Q: The target is a Mutator family transposase from Nocardia, possibly just one domain: MANEEDKHISEVVTRLEQRYPQIDADTVADIVHNAFQHFATSPIREFVPLLVERNADRVLSNSS

The starting antibody Fv, with heavy (HC) and light (LC) chains each numbered sequentially, is: VH: QVQLVQSGAEVKKPGASVKVSCKASGYTFTDYNIHWVRQAPGQGLEWMGYIDPKDGDTKYAQNFQDRVTMTRDTSISTAYMELSRLRSDDTAVYYCARGIVMPKLAGIFRYWGQGTTVTVSS VL: DIVMSQSPSSLSASVGDRVTITCKSSQSLFDSELEMNMLAWYQQKPGKSPKLLIYWASYRGSGVPDRFSGSGSGTDFTLTISSLQPEDFATYYCQQSYSDPTFGQGTKLEIK

Predicted starting complex, target first:
């Protein structure tokens, strides 16, 4: 169900906020949610949280 | 919740100085820069500079270099912008805004103060 | 300084319309290290401070409705509101962050 995917995405936000404390929490959340939209039409949903975290982490790392 | 609360409206005569305060709450004050941006009546936005509250380091926009001083008091989480030798075209709303220190995010302003109206009239 | 030019200066539109506002910069805003364009859009209502809508040309800020989208690259950028709502009547500013920030002159969006 969609609520489980949302829960995993929320956990990604929390982990990345901890990893990037010099970036405000709302900006980290934005970047995760924009990455999530990139995978909105992926047919294989169980990997989506992993791909979102990888993509968002790369963007956050490059913004340093 | 992140909040920037600015001092109240000021009425000044040409040649005077004004000092506007910006009190931060809801975050660690020394982890983010404070930028100042002004808006003359019916006009767009003009960036004035920033201060890094951690060490007090500043960068001023070229147009303001000779007249602006930005300071802070970390004990009360407050930034200040002082503009000297005021003229009528300094009449504007002055905003503080929080800036992320990381270079690629530094010019993105999510959190703003409510603005301080400064009127300079003879 | 990088000059930002917006078009149009004002426009009138009806609720439900698709609206586009353009912004041009005097030099490229593309950052090769980030691989993003250093361009933001703000909404401002009378008597209020600006509200961040879009950054890096296309990233939507927190709490910003999905009817707002940004696009473009290099020197040419567009803000689109796909279905205008009553609360969207405001002035819109683009802003570059490639260097010391500079803003466009604004586009006032009014009820028709």
């Amino acid at each position: 169900m969609a609520n489980e995917e949302d829960k995993h995405i929320s956990e990604v936000v929390t982990r990345l906020e901890q990893r990037y404390p010099q970036i405000d929490a709302d900006t980290v959340a934005d970047i995760v949610h924009n990455a999530f939209q990139h995978f909105a039409t992926s047919p294989i949903r169980e990997f989506v949280p992993l791909l979102v975290e990888r993509n968002a982490d790369r963007v956050l790392s490059n913004s340093s | 919740q992140v909040q920037l609360v600015q001092s109240g409206a000021e009425v000044k005569k040409p040649g005077a100085s004004v000092k506007v305060s910006c009190k931060a709450s809801g975050y660690t004050f020394t982890d983010y820069n404070i930028h100042w941006v002004r808006q003359a009546p019916g006009q767009g936005l003009e960036w004035m500079g920033y201060i890094d509250p951690k060490d007090g380091d500043t960068k001023y926009a070229q147009n303001f270099q000779d007249r602006v001083t930005m300071t802070r008091d970390t004990s009360i989480s407050t930034a200040y912008m002082e503009l000297s030798r005021l003229r009528s075209d300094d009449t504007a709303v002055y905003y503080c805004a929080r800036g992320i220190v990381m270079p690629k995010l530094a010019g993105i302003f999510r959190y703003w103060g409510q603005g301080t109206t400064v009127t300079v009239s003879s | 300084d990088i000059v930002m030019s917006q078009s149009p200066s004002s426009l009138s539109a009806s609720v439900g319309d698709r609206v586009t506002i353009t912004c041009k910069s005097s030099q490229s805003l593309f950052d090769s290290e980030l691989e993003m364009n250093m361009l933001a859009w703000y909404q401002q209502k009378p008597g209020k401070s600006p509200k961040l809508l879009i950054y890096w040309a296309s990233y939507r800020g927190s709490g910003v409705p999905d009817r707002f989208s940004g696009s473009g690259s290099g020197t040419d950028f567009t803000l689109t509101i796909s279905s205008l709502q009553p609360e969207d009547f405001a002035t819109y500013y683009c802003q570059q962050s490639y260097s010391d920030p500079t803003f466009g002159q604004g586009t006032k969006l009014e009820i028709k």

A: All structures and binding effects here are computed predictions, untested by experiment.

Q: In the first round, how does HC Arg110Asn/LC Glu33Ser alter the interaction with the target?

A: The predicted interaction is greatly diminished, so the starting design remains the parent. HC Arg110 forms salt bridges with target Asp24 and Asp30, hydrogen-bonds to Thr27 and rests against Asp26, while LC Glu33 only grazes target Asn62. The variant cannot be placed reliably on the target. Removing a positive charge from that acidic patch is the likelier cause, though the edits come together.

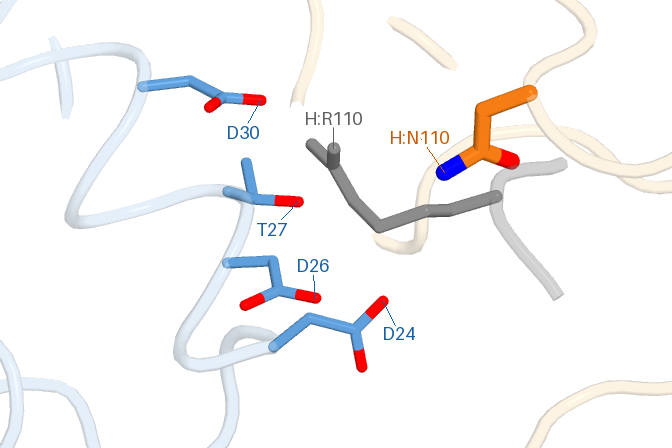
HC Arg110Asn with target Asp24, Asp26, Thr27 and Asp30, showing the old side chain in gray, the new in orange and the target residues in blue. These views use one predicted model apiece and draw its polar contacts as dashes; a bond that most other predictions lack is treated as absent in the text.

Q: What would you expect HC Met102Leu/LC Ser62Met to do to binding?

A: Probably strengthen it, and this variant becomes the parent. HC Leu102 still meets target Gln22 and Ile23 but leaves Ser64. LC Met62 keeps the backbone hydrogen bond to target Asp30 but leaves Asp26. Elsewhere, LC Glu35 gains a salt bridge to target Arg58, LC Met36 reaches target Val59 and LC Arg60 hydrogen-bonds to target Gln37. These gains may outweigh a lost backbone bond between HC Lys104 and target Ser63, but neither edit can be credited alone.

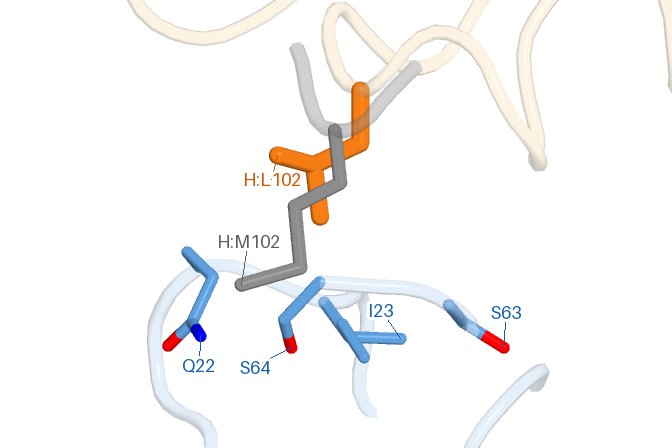
HC Met102Leu with target Gln22, Ile23, Ser63 and Ser64.

Q: Would LC Tyr59Ala strengthen the binder's grip?

A: No, the modelled grip is far weaker. LC Tyr59 lies against Ile31 and Asn34 on a target helix, and with alanine no dependable binding arrangement emerges. A methyl group is probably too small to cover that surface.

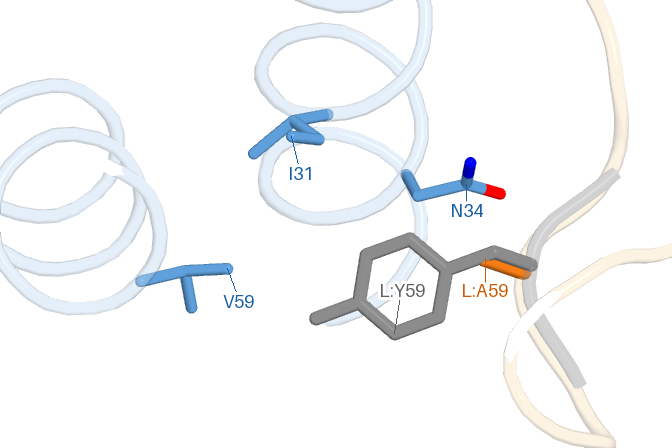
LC Tyr59Ala with target Ile31, Asn34 and Val59.

Q: Does the HC Leu105Ser variant gain or lose affinity?

A: It loses predicted affinity. HC Leu105 touches target Ile23 and Ser63, whereas serine makes no lasting contact, and LC Trp56 also loses target Ser63. A small polar side chain seems a poor partner for the nonpolar Ile23.

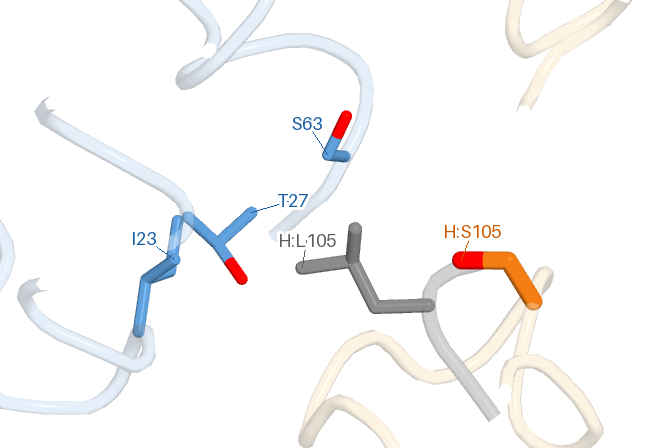
HC Leu105Ser with target Ile23, Thr27 and Ser63.

Q: Is LC Leu34Ser/LC Tyr59Asn affinity-enhancing, affinity-reducing or neutral?

A: Affinity-reducing, by prediction. LC Leu34 sits against target Asn62 and Ser63, while serine only brushes Asn62. LC Asn59 keeps target Asn34 but gives up Ile31. Both edits remove nonpolar surface, so either could contribute.

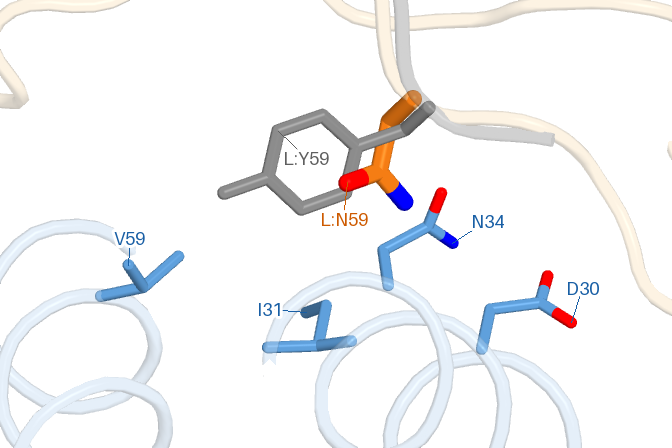
LC Tyr59Asn with target Asp30, Ile31, Asn34 and Val59.

Q: Could LC Trp56Leu/LC Tyr59Asn give a tighter hold?

A: No, a much looser hold is expected. In the parent, LC Trp56 spans target Ile31, Val59 and Ser63, and LC Tyr59 covers target Ile31 and Asn34. The variant's placement is too uncertain to assign contacts, but losing both aromatic side chains plausibly uncovers this largely hydrophobic patch.

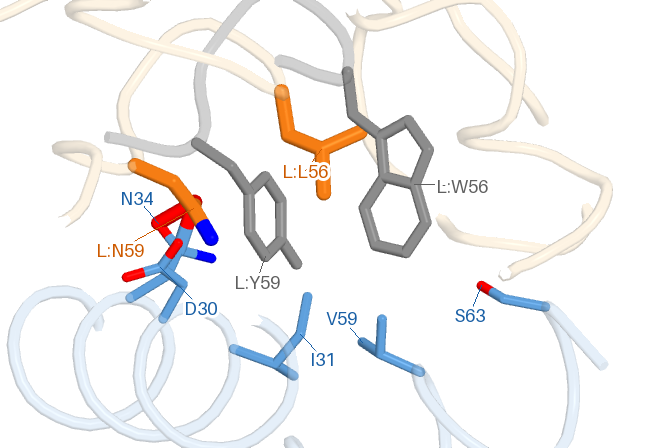
LC Trp56Leu/LC Tyr59Asn with target Asp30, Ile31, Asn34, Val59 and Ser63.

Q: How does LC Tyr55Phe change the interaction?

A: The computed interaction is enhanced, and the edit joins the parent. LC Tyr55, a framework residue, touches target Asp30 and hydrogen-bonds to it. Phenylalanine gives up that bond but contacts both Asp30 and Ile31. Extra nonpolar contact is apparently worth more here than the hydroxyl.

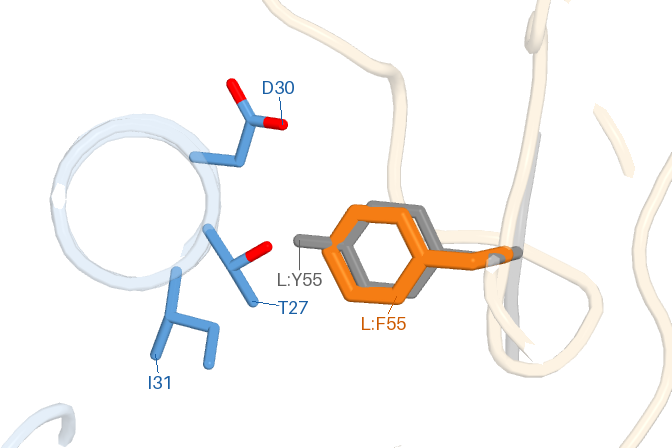
LC Tyr55Phe with target Thr27, Asp30 and Ile31.

Q: What should HC Lys104Thr/LC Met62His do to binding strength, if anything?

A: It is predicted to weaken it sharply. HC Thr104 hardly reaches target Ser63, where the lysine rests. LC His62 retains the backbone bond to target Asp30 but loses the contact methionine now makes with Ala29. Although HC Leu102 picks up target Ser63, HC Leu105 leaves target Ile23 and Ser63, and HC Arg110 loses its salt bridge to target Asp24. This suggests a shifted HC CDR3 loop, which either edit could cause.

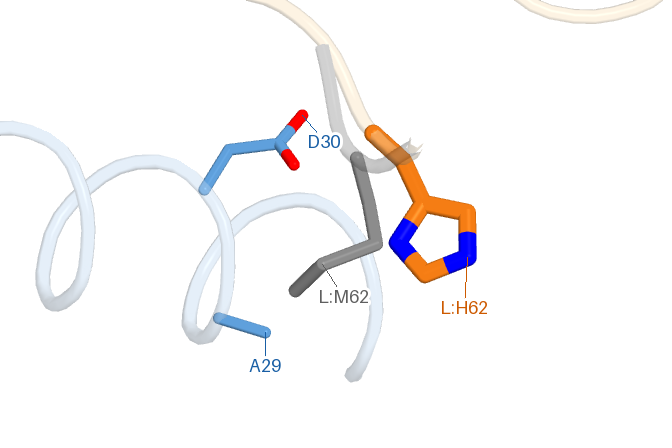
LC Met62His with target Ala29 and Asp30.

Q: Would HC Tyr32Val/LC Tyr59Ile improve the grip?

A: No, it greatly weakens the predicted grip. HC Val32 loses the tyrosine's contact with target Asp24, and LC Ile59 trades target Ile31 for Asp30 while keeping Asn34. HC Val101, Leu102 and Pro103 gain contacts, but HC Leu105 again disengages and HC Arg110 loses its bridge to target Asp24. The shorter, branched side chains may seat the target differently.

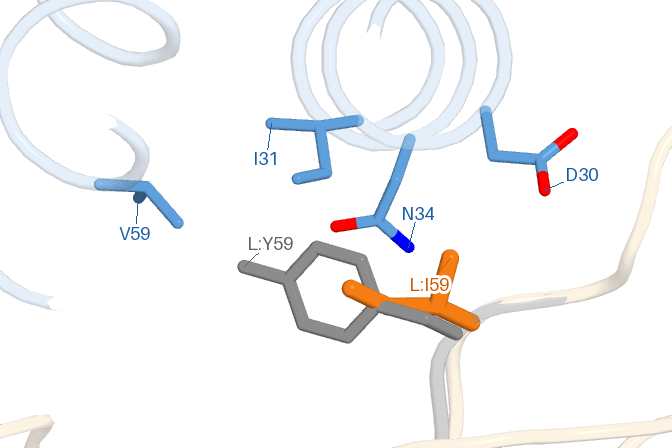
LC Tyr59Ile with target Asp30, Ile31, Asn34 and Val59.

Q: Is affinity gained or lost with HC Arg110Tyr/LC Met62Phe?

A: A great deal of modelled affinity is lost. HC Tyr110 touches target Thr27 and hydrogen-bonds to Asp30, but a neutral ring cannot replace the salt bridges to Asp24 and Asp30. LC Phe62 keeps its backbone bond and loses target Ala29, while HC Leu105 gains target Thr27. As in the first round, the missing charge is a likely cause but is not isolated.

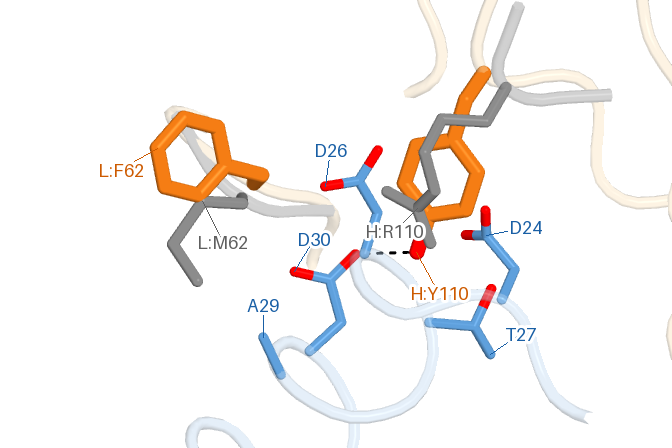
HC Arg110Tyr/LC Met62Phe with target Asp24, Asp26, Thr27, Ala29 and Asp30.

Q: How would you categorise LC Phe55Tyr/LC Arg60Tyr?

A: As affinity-reducing in the predictions. Restoring LC Tyr55 drops the contact with target Ile31. LC Tyr60 keeps the backbone bond to target Asn34 and leans against that residue, but loses the hydrogen bond to Gln37. The earlier single edit suggests that LC Tyr55 explains at least part of the decline.

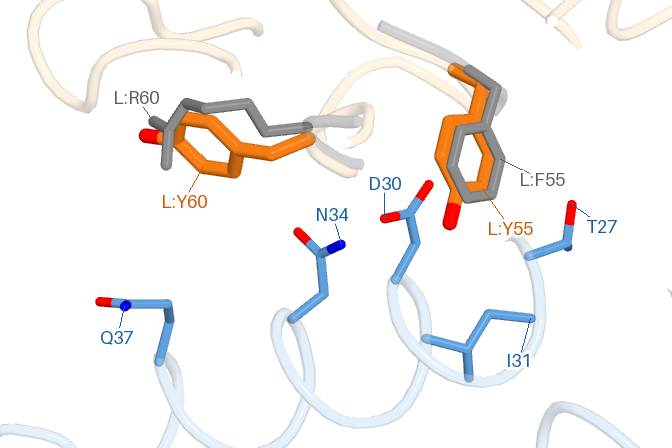
LC Phe55Tyr/LC Arg60Tyr with target Thr27, Asp30, Ile31, Asn34 and Gln37.

Q: Could HC Lys104Gln/LC Leu34His tighten the hold?

A: No, the computed hold is looser. HC Gln104 adds hydrogen bonds to the backbone of target Asn62 and Ser63, but LC His34 only skims Asn62, where leucine contacts both. HC Leu105, LC Met36 and LC Tyr59 also lose target Ser63, Val59 and Ile31, respectively. The new polar bonds seem not to repay the lost packing.

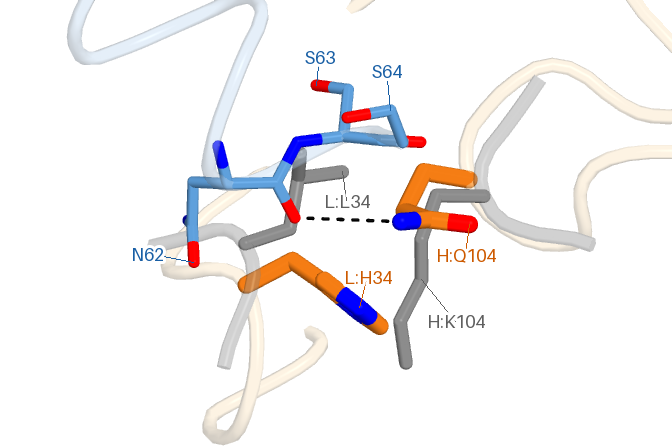
HC Lys104Gln/LC Leu34His with target Asn62, Ser63 and Ser64.

Q: How does HC Tyr111Lys/LC Ser58Thr affect the interaction?

A: It leaves the predicted interaction about the same, and the parent stays. HC Lys111 replaces a hydrogen bond to target Asp26 with a salt bridge, perhaps an even trade given the cost of drawing charges out of water. LC residue 58 scarcely meets target Asn34 in either form.

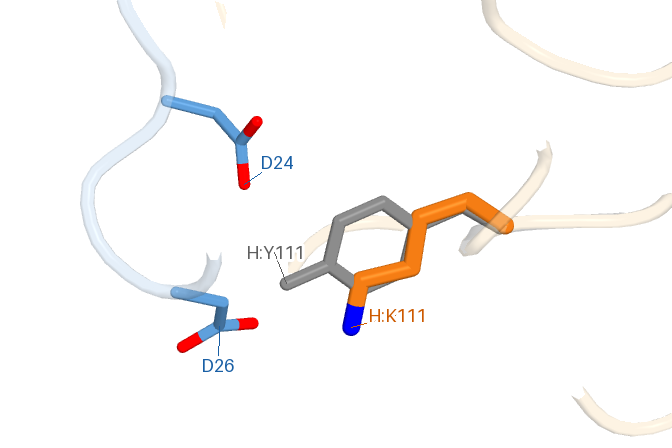
HC Tyr111Lys with target Asp24 and Asp26.

Q: What do you expect LC Trp56Phe to do to binding?

A: Probably weaken it. Tryptophan covers target Ile31, Val59 and Ser63, whereas phenylalanine just grazes the first two. New contacts from HC Tyr32, HC Leu102 and LC Glu33 apparently fail to compensate. The site seems to need the breadth of the indole as well as its hydrophobic character.

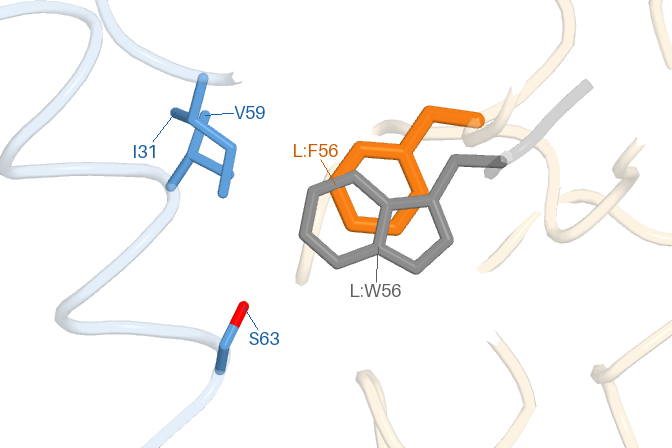
LC Trp56Phe with target Ile31, Val59 and Ser63.

Q: Would LC Gly61Ala strengthen the grip?

A: No, modelled binding stays roughly where it is, and the edit is not kept. Glycine and alanine both make only marginal contact with target Asp30, so the added methyl appears to contribute little.

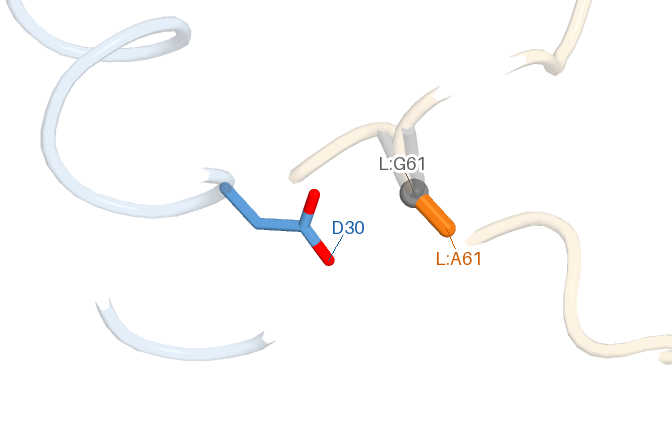
LC Gly61Ala with target Asp30.

Q: Does HC Ile100Asp/LC Phe30Tyr gain or lose affinity?

A: It gains predicted affinity and becomes the parent. HC Ile100 rests against target Asp24, which the new aspartate hardly touches, and LC residue 30 has no consistent target contact before or after. The contacts do not explain the gain or show which edit is responsible.

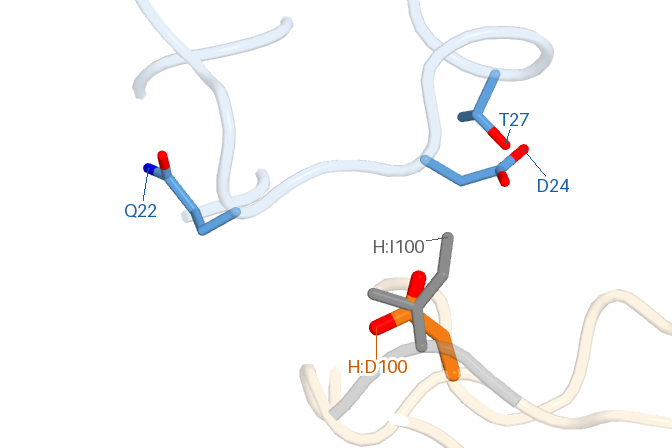
HC Ile100Asp with target Gln22, Asp24 and Thr27.

Q: Is LC Gly61Leu enhancing, reducing or neutral for affinity?

A: About neutral, as computed, so the parent keeps glycine. Leucine turns a glancing contact with target Asp30 into a fuller one, but a hydrocarbon probably gains little against a charged residue.

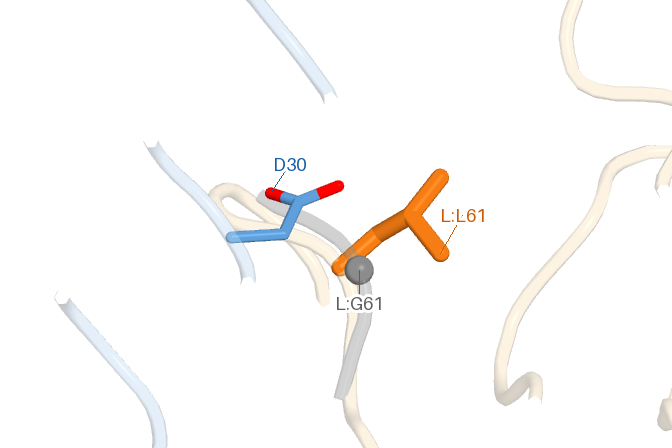
LC Gly61Leu with target Asp30.

Q: Could LC Leu34Ser/LC Met36Thr give a firmer hold?

A: No, the predicted hold is far looser. LC Ser34 only brushes target Asn62 and Ser63, and LC Thr36 loses methionine's contact with target Val59. HC Asp100, Leu102 and Pro103 find new contacts, but HC Leu102, HC Leu105 and LC Phe55 lose target Gln22, Ile23 and Ile31, respectively. Shortening both nonpolar side chains may unsettle packing across the interface.

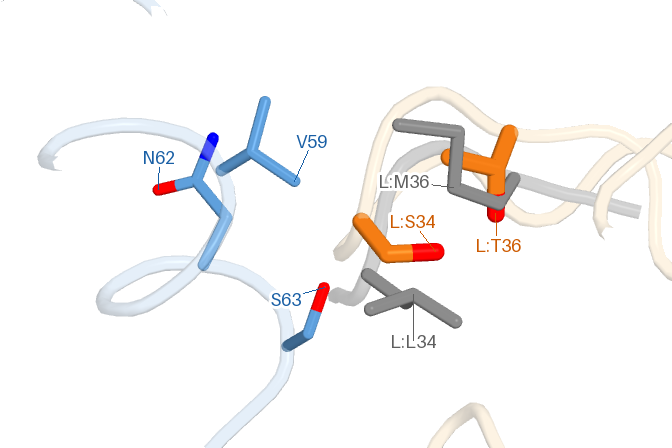
LC Leu34Ser/LC Met36Thr with target Val59, Asn62 and Ser63.

Q: Which design is best overall?

A: The one carrying HC Ile100Asp/HC Met102Leu/LC Phe30Tyr/LC Tyr55Phe/LC Ser62Met. It is predicted to bind far better than the start, with a confidently modelled interface.

Its sequence is: VH: QVQLVQSGAEVKKPGASVKVSCKASGYTFTDYNIHWVRQAPGQGLEWMGYIDPKDGDTKYAQNFQDRVTMTRDTSISTAYMELSRLRSDDTAVYYCARGDVLPKLAGIFRYWGQGTTVTVSS VL: DIVMSQSPSSLSASVGDRVTITCKSSQSLYDSELEMNMLAWYQQKPGKSPKLLIFWASYRGMGVPDRFSGSGSGTDFTLTISSLQPEDFATYYCQQSYSDPTFGQGTKLEIK

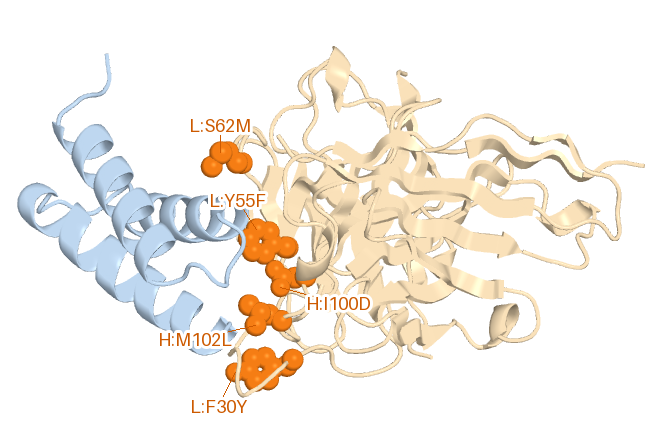
The whole final complex, with the target pale blue, the binder pale orange and side chains that differ from the start as orange spheres.

Q: What does this target want from a binder?

A: The predictions favor aromatic side chains around target Ile31: phenylalanine at LC 55, tryptophan at LC 56 and tyrosine at LC 59. They also favor nonpolar HC Leu105 against target Ile23. Single edits support each of these choices.

Paired edits suggest keeping the positive HC Arg110 between target Asp24 and Asp30, nonpolar LC Leu34 against target Asn62 and Ser63, and LC Met36 against target Val59. Salt bridges from HC Arg98 to target Asp24 and from LC Glu35 to target Arg58 add to the modelled interface, as do hydrogen bonds from LC Arg60 to target Asn34 and Gln37. HC Leu102 with LC Met62, and HC Asp100 with LC Tyr30, are supported only as pairs. LC 58, LC 61 and HC 111 tolerate the changes tried.

The predictions argue against shrinking the aromatics at LC 56 and 59, putting small polar residues in place of the hydrophobic contacts, or removing the charge at HC 110. An added hydrogen bond is not favored where it comes at the cost of nonpolar packing.